The target is the thiamine biosynthesis protein ThiS from Neorickettsia.

Target sequence: MSDKEKIIINVNGDNIAVEPGTTLSDLVHLLKLDTSQMAVELNQIIIPRSLYGEHVLKAGDSVEIVEFVGGG

Starting antibody Fv, numbered sequentially along each chain: VH: EVQLVESGGGLVQPGGSLRLSCVASGFIFGLKIMNWVRQAPGKGLEWLSYIAKLSDETYYADSVKGRFTISRDNAKNSMYLQMNSLRAEDTAVYYCVRSKLLIIDDDFVQWLDSWGQGTLVTVSS VL: DIVMTQSPLSLPVTPGEPASISCRSSQSLVFYGYNALDWYLQKPGQSPQLLIYLASDRASGVPDRFSGSGSGTDFTLKISRVEAEDVGVYYCMQSLDLPTFGQGTRLEIK

Modelled complex:
């Protein structure tokens, strides 16, 4: 058992414990999300997929996964 | 606004079958664990089944295992309960219910944060 | 199966007075330092609604006169001052294993 404190984040209303240092890229992989059809908001700000690896999550962060609306 | 709308309840004879539906809106359906909970007239609440979001795995209370089958169609934002070999004690209001989770180390606990209005199933000769 | 036992099963109260409902589980409900115990209220003629989750956290929109406490196997829901709209049946539920509910406590105005 790790003695390190995990952090709790919220993803679409669910509370998820992750290791400190977890990025949005890591989270997307952990949740097995198909990001080709979704956008990710971190604390109400849309984060481009190319930047997921640059965003380190912290305790209390709110992540909202939003489905793309096709077409138009 | 989260909405869960059940349908498909009615009168059925013992030994018969019935399929309940639940249509969800106001959230990404495929990201949530969904449940069926029932309440016999004048009685308490009984959890029946849930269906996992990540693996489509299904879980059942002993009272319905082998007779009821939960399923989902995420493209239609819908969950179903196929009820076979119905008995008089299955007479109840059936609720469609959404969970929220606390997930730690690939395990979780849940609470039932959103409930539909229910659909009545009556099993009677 | 984890058995949930509520007491009392019937609770007449005078408006403005406190109320307390007990829930006991047949096994510890501890999950990584959290308690997998929730409280629900079913008002007359309505679907159940979530009041408290993880033993002590209030759901959105739930008045602060409702509080939950306890750990392990013994849990309590308290209403500091009962109001007329609090009438209904209160249920506890555990989710450490496959969910099971207590029998319910009917709160009535006397």
């Amino acid at each position: 058992m790790s003695d390190k404190e995990k952090i709790i984040i919220n993803v679409n209303g669910d509370n998820i414990a992750v290791e400190p240092g977890t990025t949005l890229s890591d989270l997307v992989h952990l949740l097995k999300l198909d990001t080709s059809q979704m956008a990710v908001e971190l604390n109400q700000i849309i984060i481009p997929r190319s930047l997921y690896g640059e965003h380190v999550l912290k305790a209390g962060d709110s992540v909202e996964i939003v489905e793309f609306v096709g077409g138009g | 606004e989260v909405q869960l709308v059940e349908s498909g309840g009615g009168l059925v004879q013992p030994g018969g079958s019935l399929r309940l539906s639940c249509v969800a809106s106001g959230f990404i359906f495929g990201l949530k664990i969904m449940n069926w909970v029932r309440q016999a007239p004048g009685k308490g609440l009984e959890w029946l089944s849930y269906i996992a979001k990540l693996s489509d795995e299904t879980y059942y209370a002993d009272s319905v295992k082998g007779r009821f089958t939960i399923s989902r169609d995420n493209a239609k934002n819908s969950m179903y309960l196929q009820m076979n070999s119905l008995r008089a004690e299955d007479t109840a209001v059936y609720y469609c219910v959404r969970s929220k989770l606390l997930i730690i180390d690939d395990d979780f606990v849940q609470w039932l944060d959103s409930w539909g209005q229910g659909t009545l199933v009556t099993v009677s000769s | 199966d984890i058995v949930m036992t509520q007491s009392p099963l019937s609770l007449p109260v005078t408006p403005g007075e406190p109320a307390s409902i007990s829930c006991r589980s047949s096994q510890s409900l501890v999950f990584y330092g959290y308690n997998a115990l929730d409280w629900y209220l079913q008002k007359p003629g309505q679907s159940p609604q979530l009041l408290i989750y993880l033993a002590s956290d209030r759901a959105s929109g739930v008045p602060d006169r409702f509080s939950g406490s306890g750990s392990g196997t013994d849990f309590t829901l308290k209403i500091s001052r009962v109001e007329a709209e609090d009438v209904g049946v209160y249920y506890c539920m555990q989710s450490l294993d496959l969910p099971t509910f207590g029998q319910g406590t009917r709160l009535e105005i006397k």

All structures and binding effects described here are computed rather than measured, and they may be mistaken.

## Mutant 1: heavy Leu31Tyr

The bottom line on heavy Leu31Tyr is poorer predicted binding than that of the starting design, which serves as the first template. Heavy Leu31, in CDR-H1, packs against Asn12 in a target loop, whereas the tyrosine rests on target Ile65 in a strand. Two other contacts disappear, those of heavy Ile28 with target Glu67 and of heavy Lys100 with target Gly13. The larger ring may shift the fit enough to loosen its neighbors. Leucine is retained.

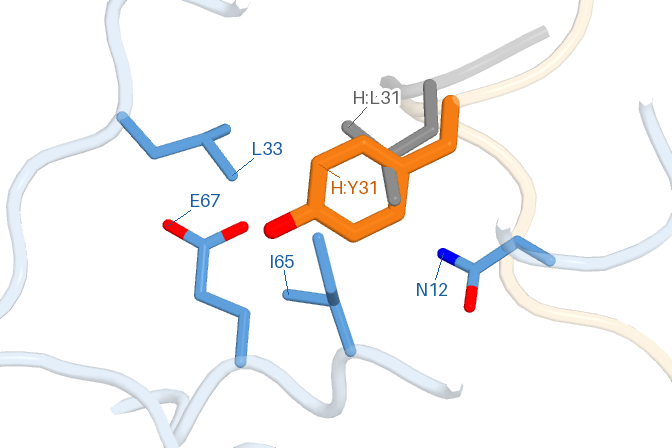
Heavy Leu31Tyr is shown with the old side chain in gray, the new one in orange, and target Asn12, Leu33, Ile65 and Glu67 in blue. These views use one predicted model apiece and draw its polar contacts as dashes; the text goes by what most predictions agree on, which may be fewer bonds.

## Mutant 2: heavy Ser99Lys

Binding of the heavy Ser99Lys mutant to the target is predicted to fall far below that of the template. Heavy Ser99, at the base of CDR-H3, only grazes target Asp14. A lysine might seem a natural partner for that carboxylate, but the mutant yields no reliable bound structure, so its contacts cannot be assessed. One possibility is that a long, charged side chain does not fit where the small serine sits. The mutation is discarded.

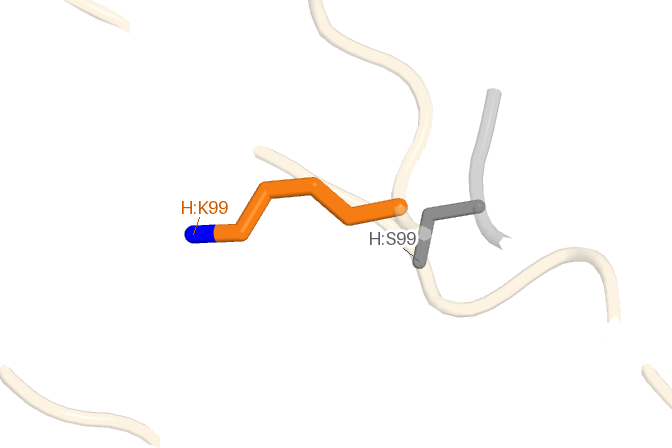
Heavy Ser99Lys is shown in close-up, with no target residue near enough to be drawn.

## Mutant 3: heavy Leu101Tyr

Once heavy Leu101Tyr is made, the modelled interaction with the target is severely undermined. In the template, this CDR-H3 residue packs against target Asp14, and its backbone forms hydrogen bonds to Asp14 and to the backbone of target Asn15. With tyrosine, the antibody cannot be placed on the target with confidence. A rigid aromatic ring may be hard to accommodate while the main chain lies so close to the target strand. The template is unchanged.

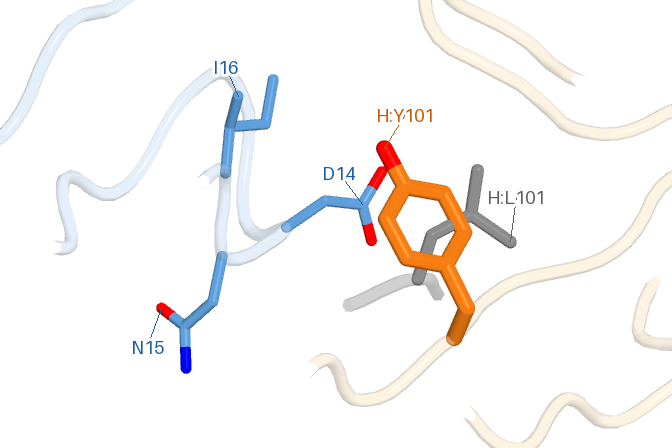
Heavy Leu101Tyr is shown beside target Asp14, Asn15 and Ile16.

## Mutant 4: heavy Lys53Arg

The predicted effect of heavy Lys53Arg on binding is favorable. Heavy Lys53, in CDR-H2, forms a salt bridge with target Asp14. The arginine instead donates a hydrogen bond to the backbone of target Leu31, a helical residue. Its longer reach and several donor groups plausibly suit a backbone carbonyl. The lost salt bridge may be affordable because heavy Lys32 also pairs with Asp14. This mutant becomes the template.

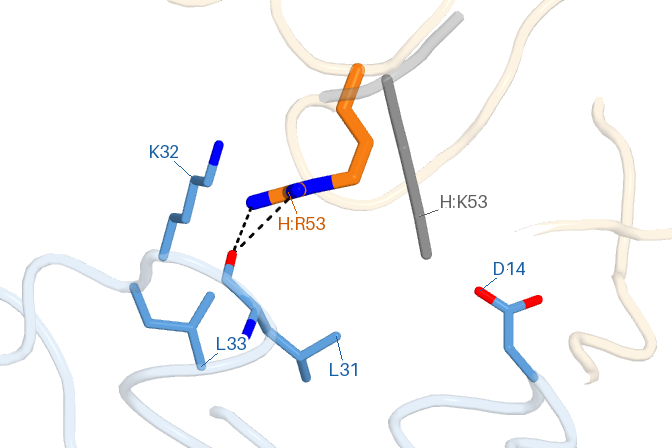
Heavy Lys53Arg is shown with target Asp14, Leu31, Lys32 and Leu33.

## Mutant 5: heavy Ile104Gly

For heavy Ile104Gly, the bottom line is much poorer predicted binding. Heavy Ile104, in CDR-H3, packs against target Ala17, and the glycine mutant has no dependable binding mode. Glycine removes the hydrophobic side chain and also frees the backbone, directly beside heavy Ile103, which hydrogen-bonds to the target strand. Either change could contribute, and this mutant does not separate them. Isoleucine stays.

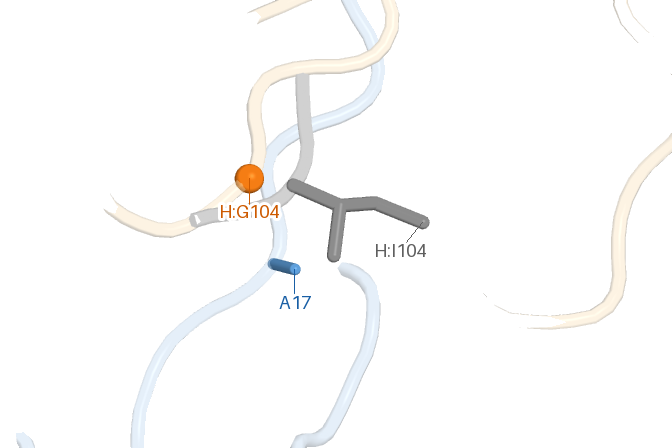
Heavy Ile104Gly is shown next to target Ala17.

## Mutant 6: heavy Lys100Leu

When the heavy Lys100Leu mutant is examined for binding, the computed result is a gain over the template. Both the old and the new CDR-H3 side chains pack against Gly13 in a target loop, so the contacts alone do not explain the difference. Glycine offers no side chain for a charge to pair with, and leucine may cover this spot without the cost of partly burying an ammonium group. The mutation joins heavy Lys53Arg in the template.

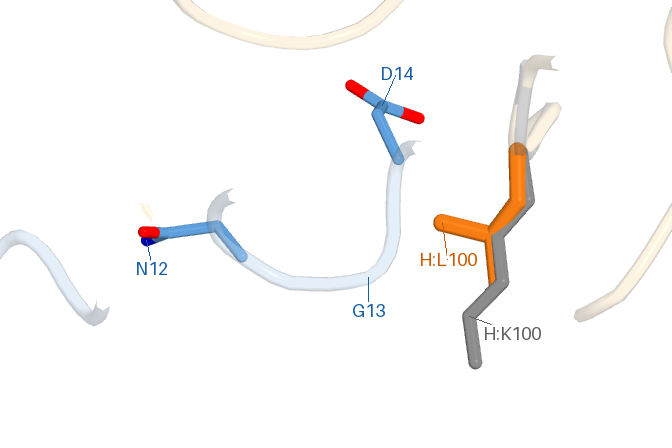
Heavy Lys100Leu is shown with target Asn12, Gly13 and Asp14.

## Mutant 7: heavy Ile28Leu

With heavy Ile28Leu in place, the predicted interaction stays about as it is in the template. Isoleucine and leucine at this CDR-H1 position both pack against target Ile65 and Glu67. Heavy Lys32 gains a packing contact with target Asn12, without evident benefit. The two isomers appear to cover this strand surface similarly, and the mutation is not adopted.

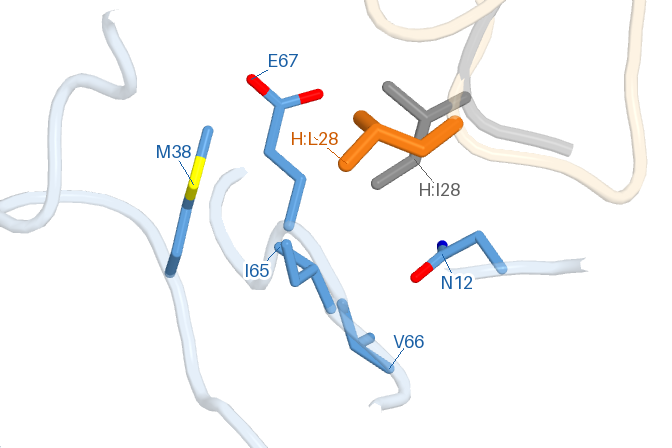
Heavy Ile28Leu is shown with target Asn12, Met38, Ile65, Val66 and Glu67.

## Mutant 8: heavy Asp105Glu

The computed effect of heavy Asp105Glu on binding is essentially neutral. Heavy Asp105, in CDR-H3, forms a salt bridge with target Lys6, and glutamate keeps it. The flexible lysine, which lies in a loop, can probably adjust to one additional methylene group in its partner. The template keeps aspartate.

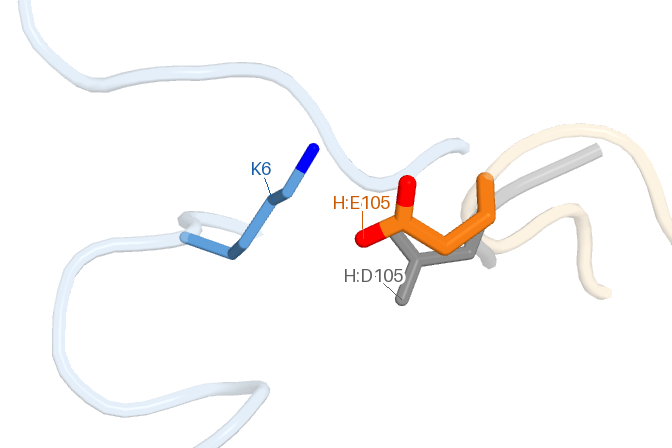
Heavy Asp105Glu is shown beside target Lys6.

## Mutant 9: light Tyr34Phe

The bottom line on light Tyr34Phe is that predicted binding is about the same. Light Tyr34, in CDR-L1, makes only marginal contact with target Ile8, whereas phenylalanine packs against it. Removing the hydroxyl suits an aliphatic neighbor, but this peripheral contact seems too minor to change the outcome. The mutation is not carried forward.

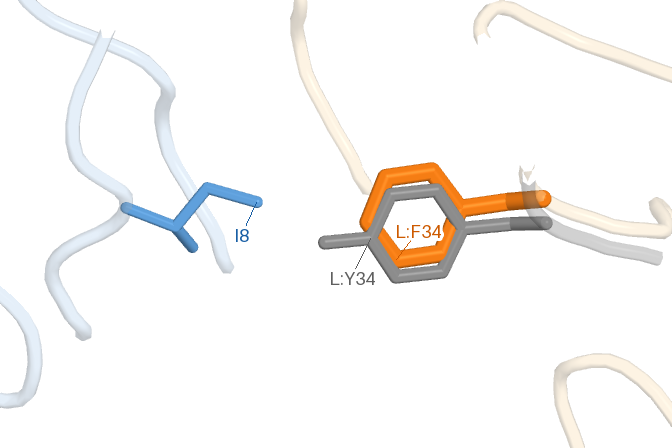
Light Tyr34Phe is shown next to target Ile8.

## Mutant 10: heavy Ser99Arg

Binding of the heavy Ser99Arg mutant is computed to show a large loss relative to the template. Like the serine, the arginine only brushes target Asp14 and forms no salt bridge with it, so direct contacts do not account for the loss. Together with the lysine mutant, this suggests that the base of CDR-H3 tolerates long, positive side chains poorly, perhaps because they disturb the loop's shape. Serine is retained.

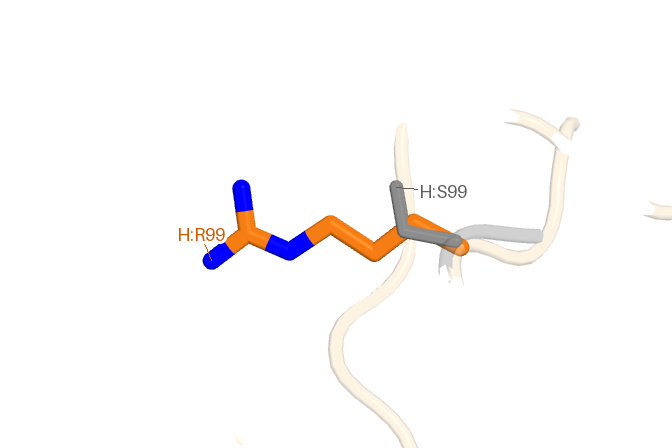
Heavy Ser99Arg is shown in close-up, with no target residue within drawing range.

## Mutant 11: heavy Leu101Arg

Once heavy Leu101Arg is introduced, the interaction with the target is predicted to strengthen. The arginine preserves both backbone hydrogen bonds, to target Asp14 and Asn15, but lacks the leucine's packing against Asp14. No new salt bridge appears, so the contacts leave the gain unexplained. A positive charge near the aspartate may help at longer range, and a flexible chain may find room where the tyrosine ring could not. The mutation is added to the template alongside heavy Lys53Arg and Lys100Leu.

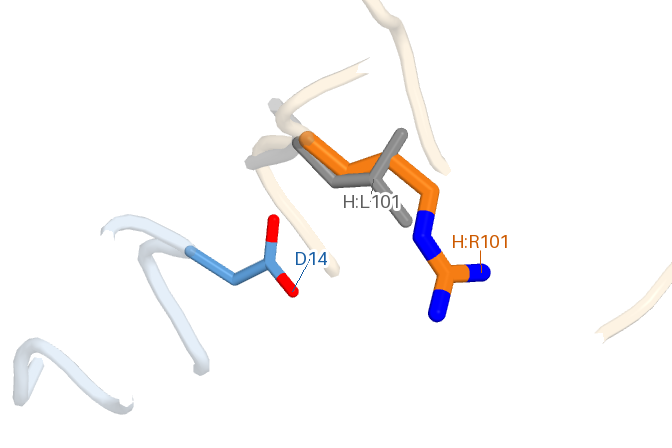
Heavy Leu101Arg is shown beside target Asp14.

## Mutant 12: heavy Arg53Tyr

The modelled effect of heavy Arg53Tyr on binding is detrimental. The arginine's hydrogen bond to the backbone of target Leu31 gives way to a glancing contact with that residue. In addition, heavy Leu31 no longer packs against target Asn12. Since neither lysine nor tyrosine makes the backbone bond, the advantage of arginine probably lies in the reach and geometry of its guanidinium group. Arginine remains in the template.

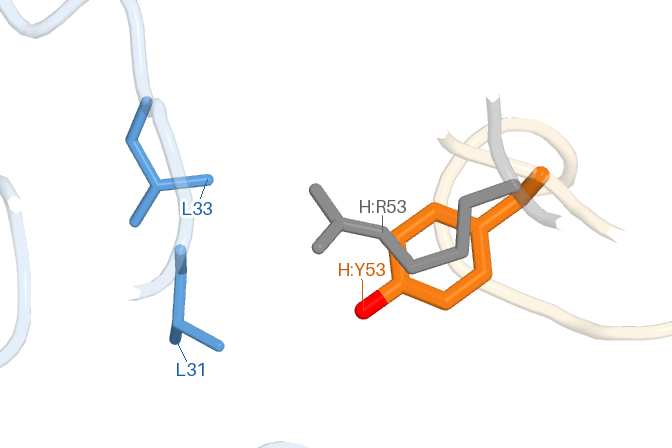
Heavy Arg53Tyr is shown with target Leu31 and Leu33.

## Mutant 13: heavy Leu54Glu

For heavy Leu54Glu, the bottom line is little change in predicted binding. Heavy Leu54, in CDR-H2, lies just within reach of target Lys32. Glutamate could in principle pair with that lysine, but it makes no persistent contact with the target. Little appears to be lost or gained at this edge of the interface, and leucine is kept.

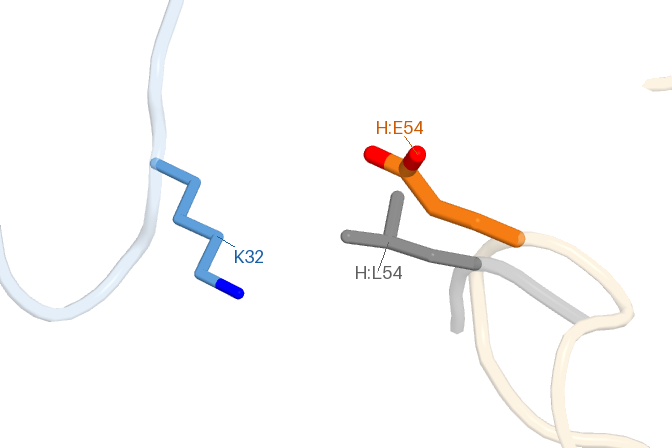
Heavy Leu54Glu is shown near target Lys32.

## Mutant 14: heavy Ile28Leu

Binding of heavy Ile28Leu, now examined in the template that carries heavy Arg101, is again predicted to be roughly at parity. Here the isoleucine packs against target Ile65, Val66 and Glu67, while leucine reaches only Ile65 and Glu67. The Val66 contact therefore seems dispensable when the other two are maintained. Isoleucine is retained.

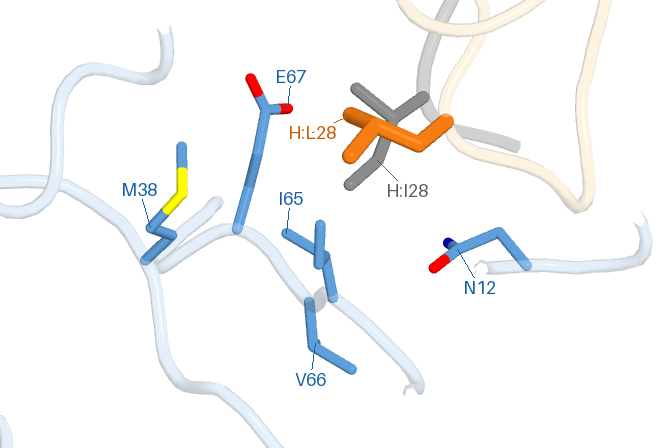
Heavy Ile28Leu is shown in the updated template with target Asn12, Met38, Ile65, Val66 and Glu67.

## Mutant 15: light Tyr32Trp

After light Tyr32Trp is made, the modelled interaction is largely preserved. Neither aromatic side chain at this CDR-L1 position holds a stable contact with the target, so the larger ring presumably has nothing to engage. The mutation is not adopted.

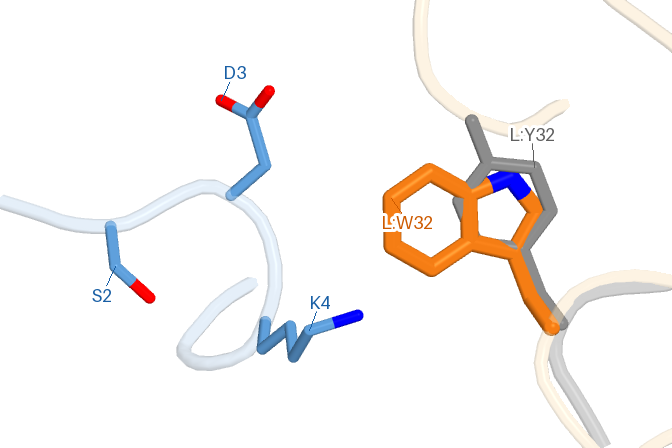
Light Tyr32Trp is shown with target Ser2, Asp3 and Lys4.

## Final design and target preferences

The best design is mutant 11, which combines heavy Lys53Arg, Lys100Leu and Leu101Arg with the original light chain. Its interface is modelled with confidence, and its predicted binding is far better than that of the starting design.

Final sequence: VH: EVQLVESGGGLVQPGGSLRLSCVASGFIFGLKIMNWVRQAPGKGLEWLSYIARLSDETYYADSVKGRFTISRDNAKNSMYLQMNSLRAEDTAVYYCVRSLRLIIDDDFVQWLDSWGQGTLVTVSS VL: DIVMTQSPLSLPVTPGEPASISCRSSQSLVFYGYNALDWYLQKPGQSPQLLIYLASDRASGVPDRFSGSGSGTDFTLKISRVEAEDVGVYYCMQSLDLPTFGQGTRLEIK

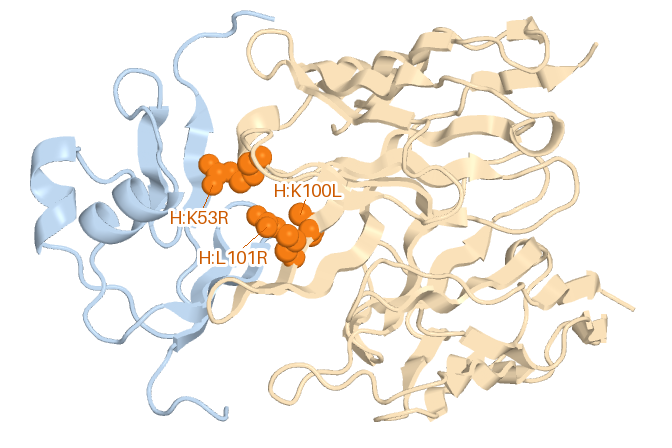
The final complex is shown with the target in pale blue, the antibody in pale orange, and the side chains that differ from the start as orange spheres.

The predictions favor an interface carried by the heavy chain, with CDR-H3 lying along the target strand from Asp14 to Ala17. Heavy Arg101 and Ile103 supply the backbone hydrogen bonds, and heavy Leu102, Ile103 and Ile104 pack against target Asn15, Ile16 and Ala17, respectively. Leucine is preferred to lysine at heavy position 100, over target Gly13, and arginine is the best of the residues tried at heavy position 101.

Around this core, the predictions favor arginine at heavy position 53 to reach the backbone of target Leu31. They also favor aliphatic side chains in CDR-H1: isoleucine or leucine at heavy position 28 against target Ile65 and Glu67, and heavy Leu31 against target Asn12 and Ile65. Heavy Lys32, which is not varied, pairs with target Asp14 and hydrogen-bonds to the backbone of target Asn12. Either acidic residue at heavy position 105 serves target Lys6.

The mutations tried at heavy position 54 and light positions 32 and 34 make little predicted difference. The predictions argue against tyrosine at heavy positions 31, 53 and 101, against lysine or arginine in place of heavy Ser99, and against glycine in place of heavy Ile104.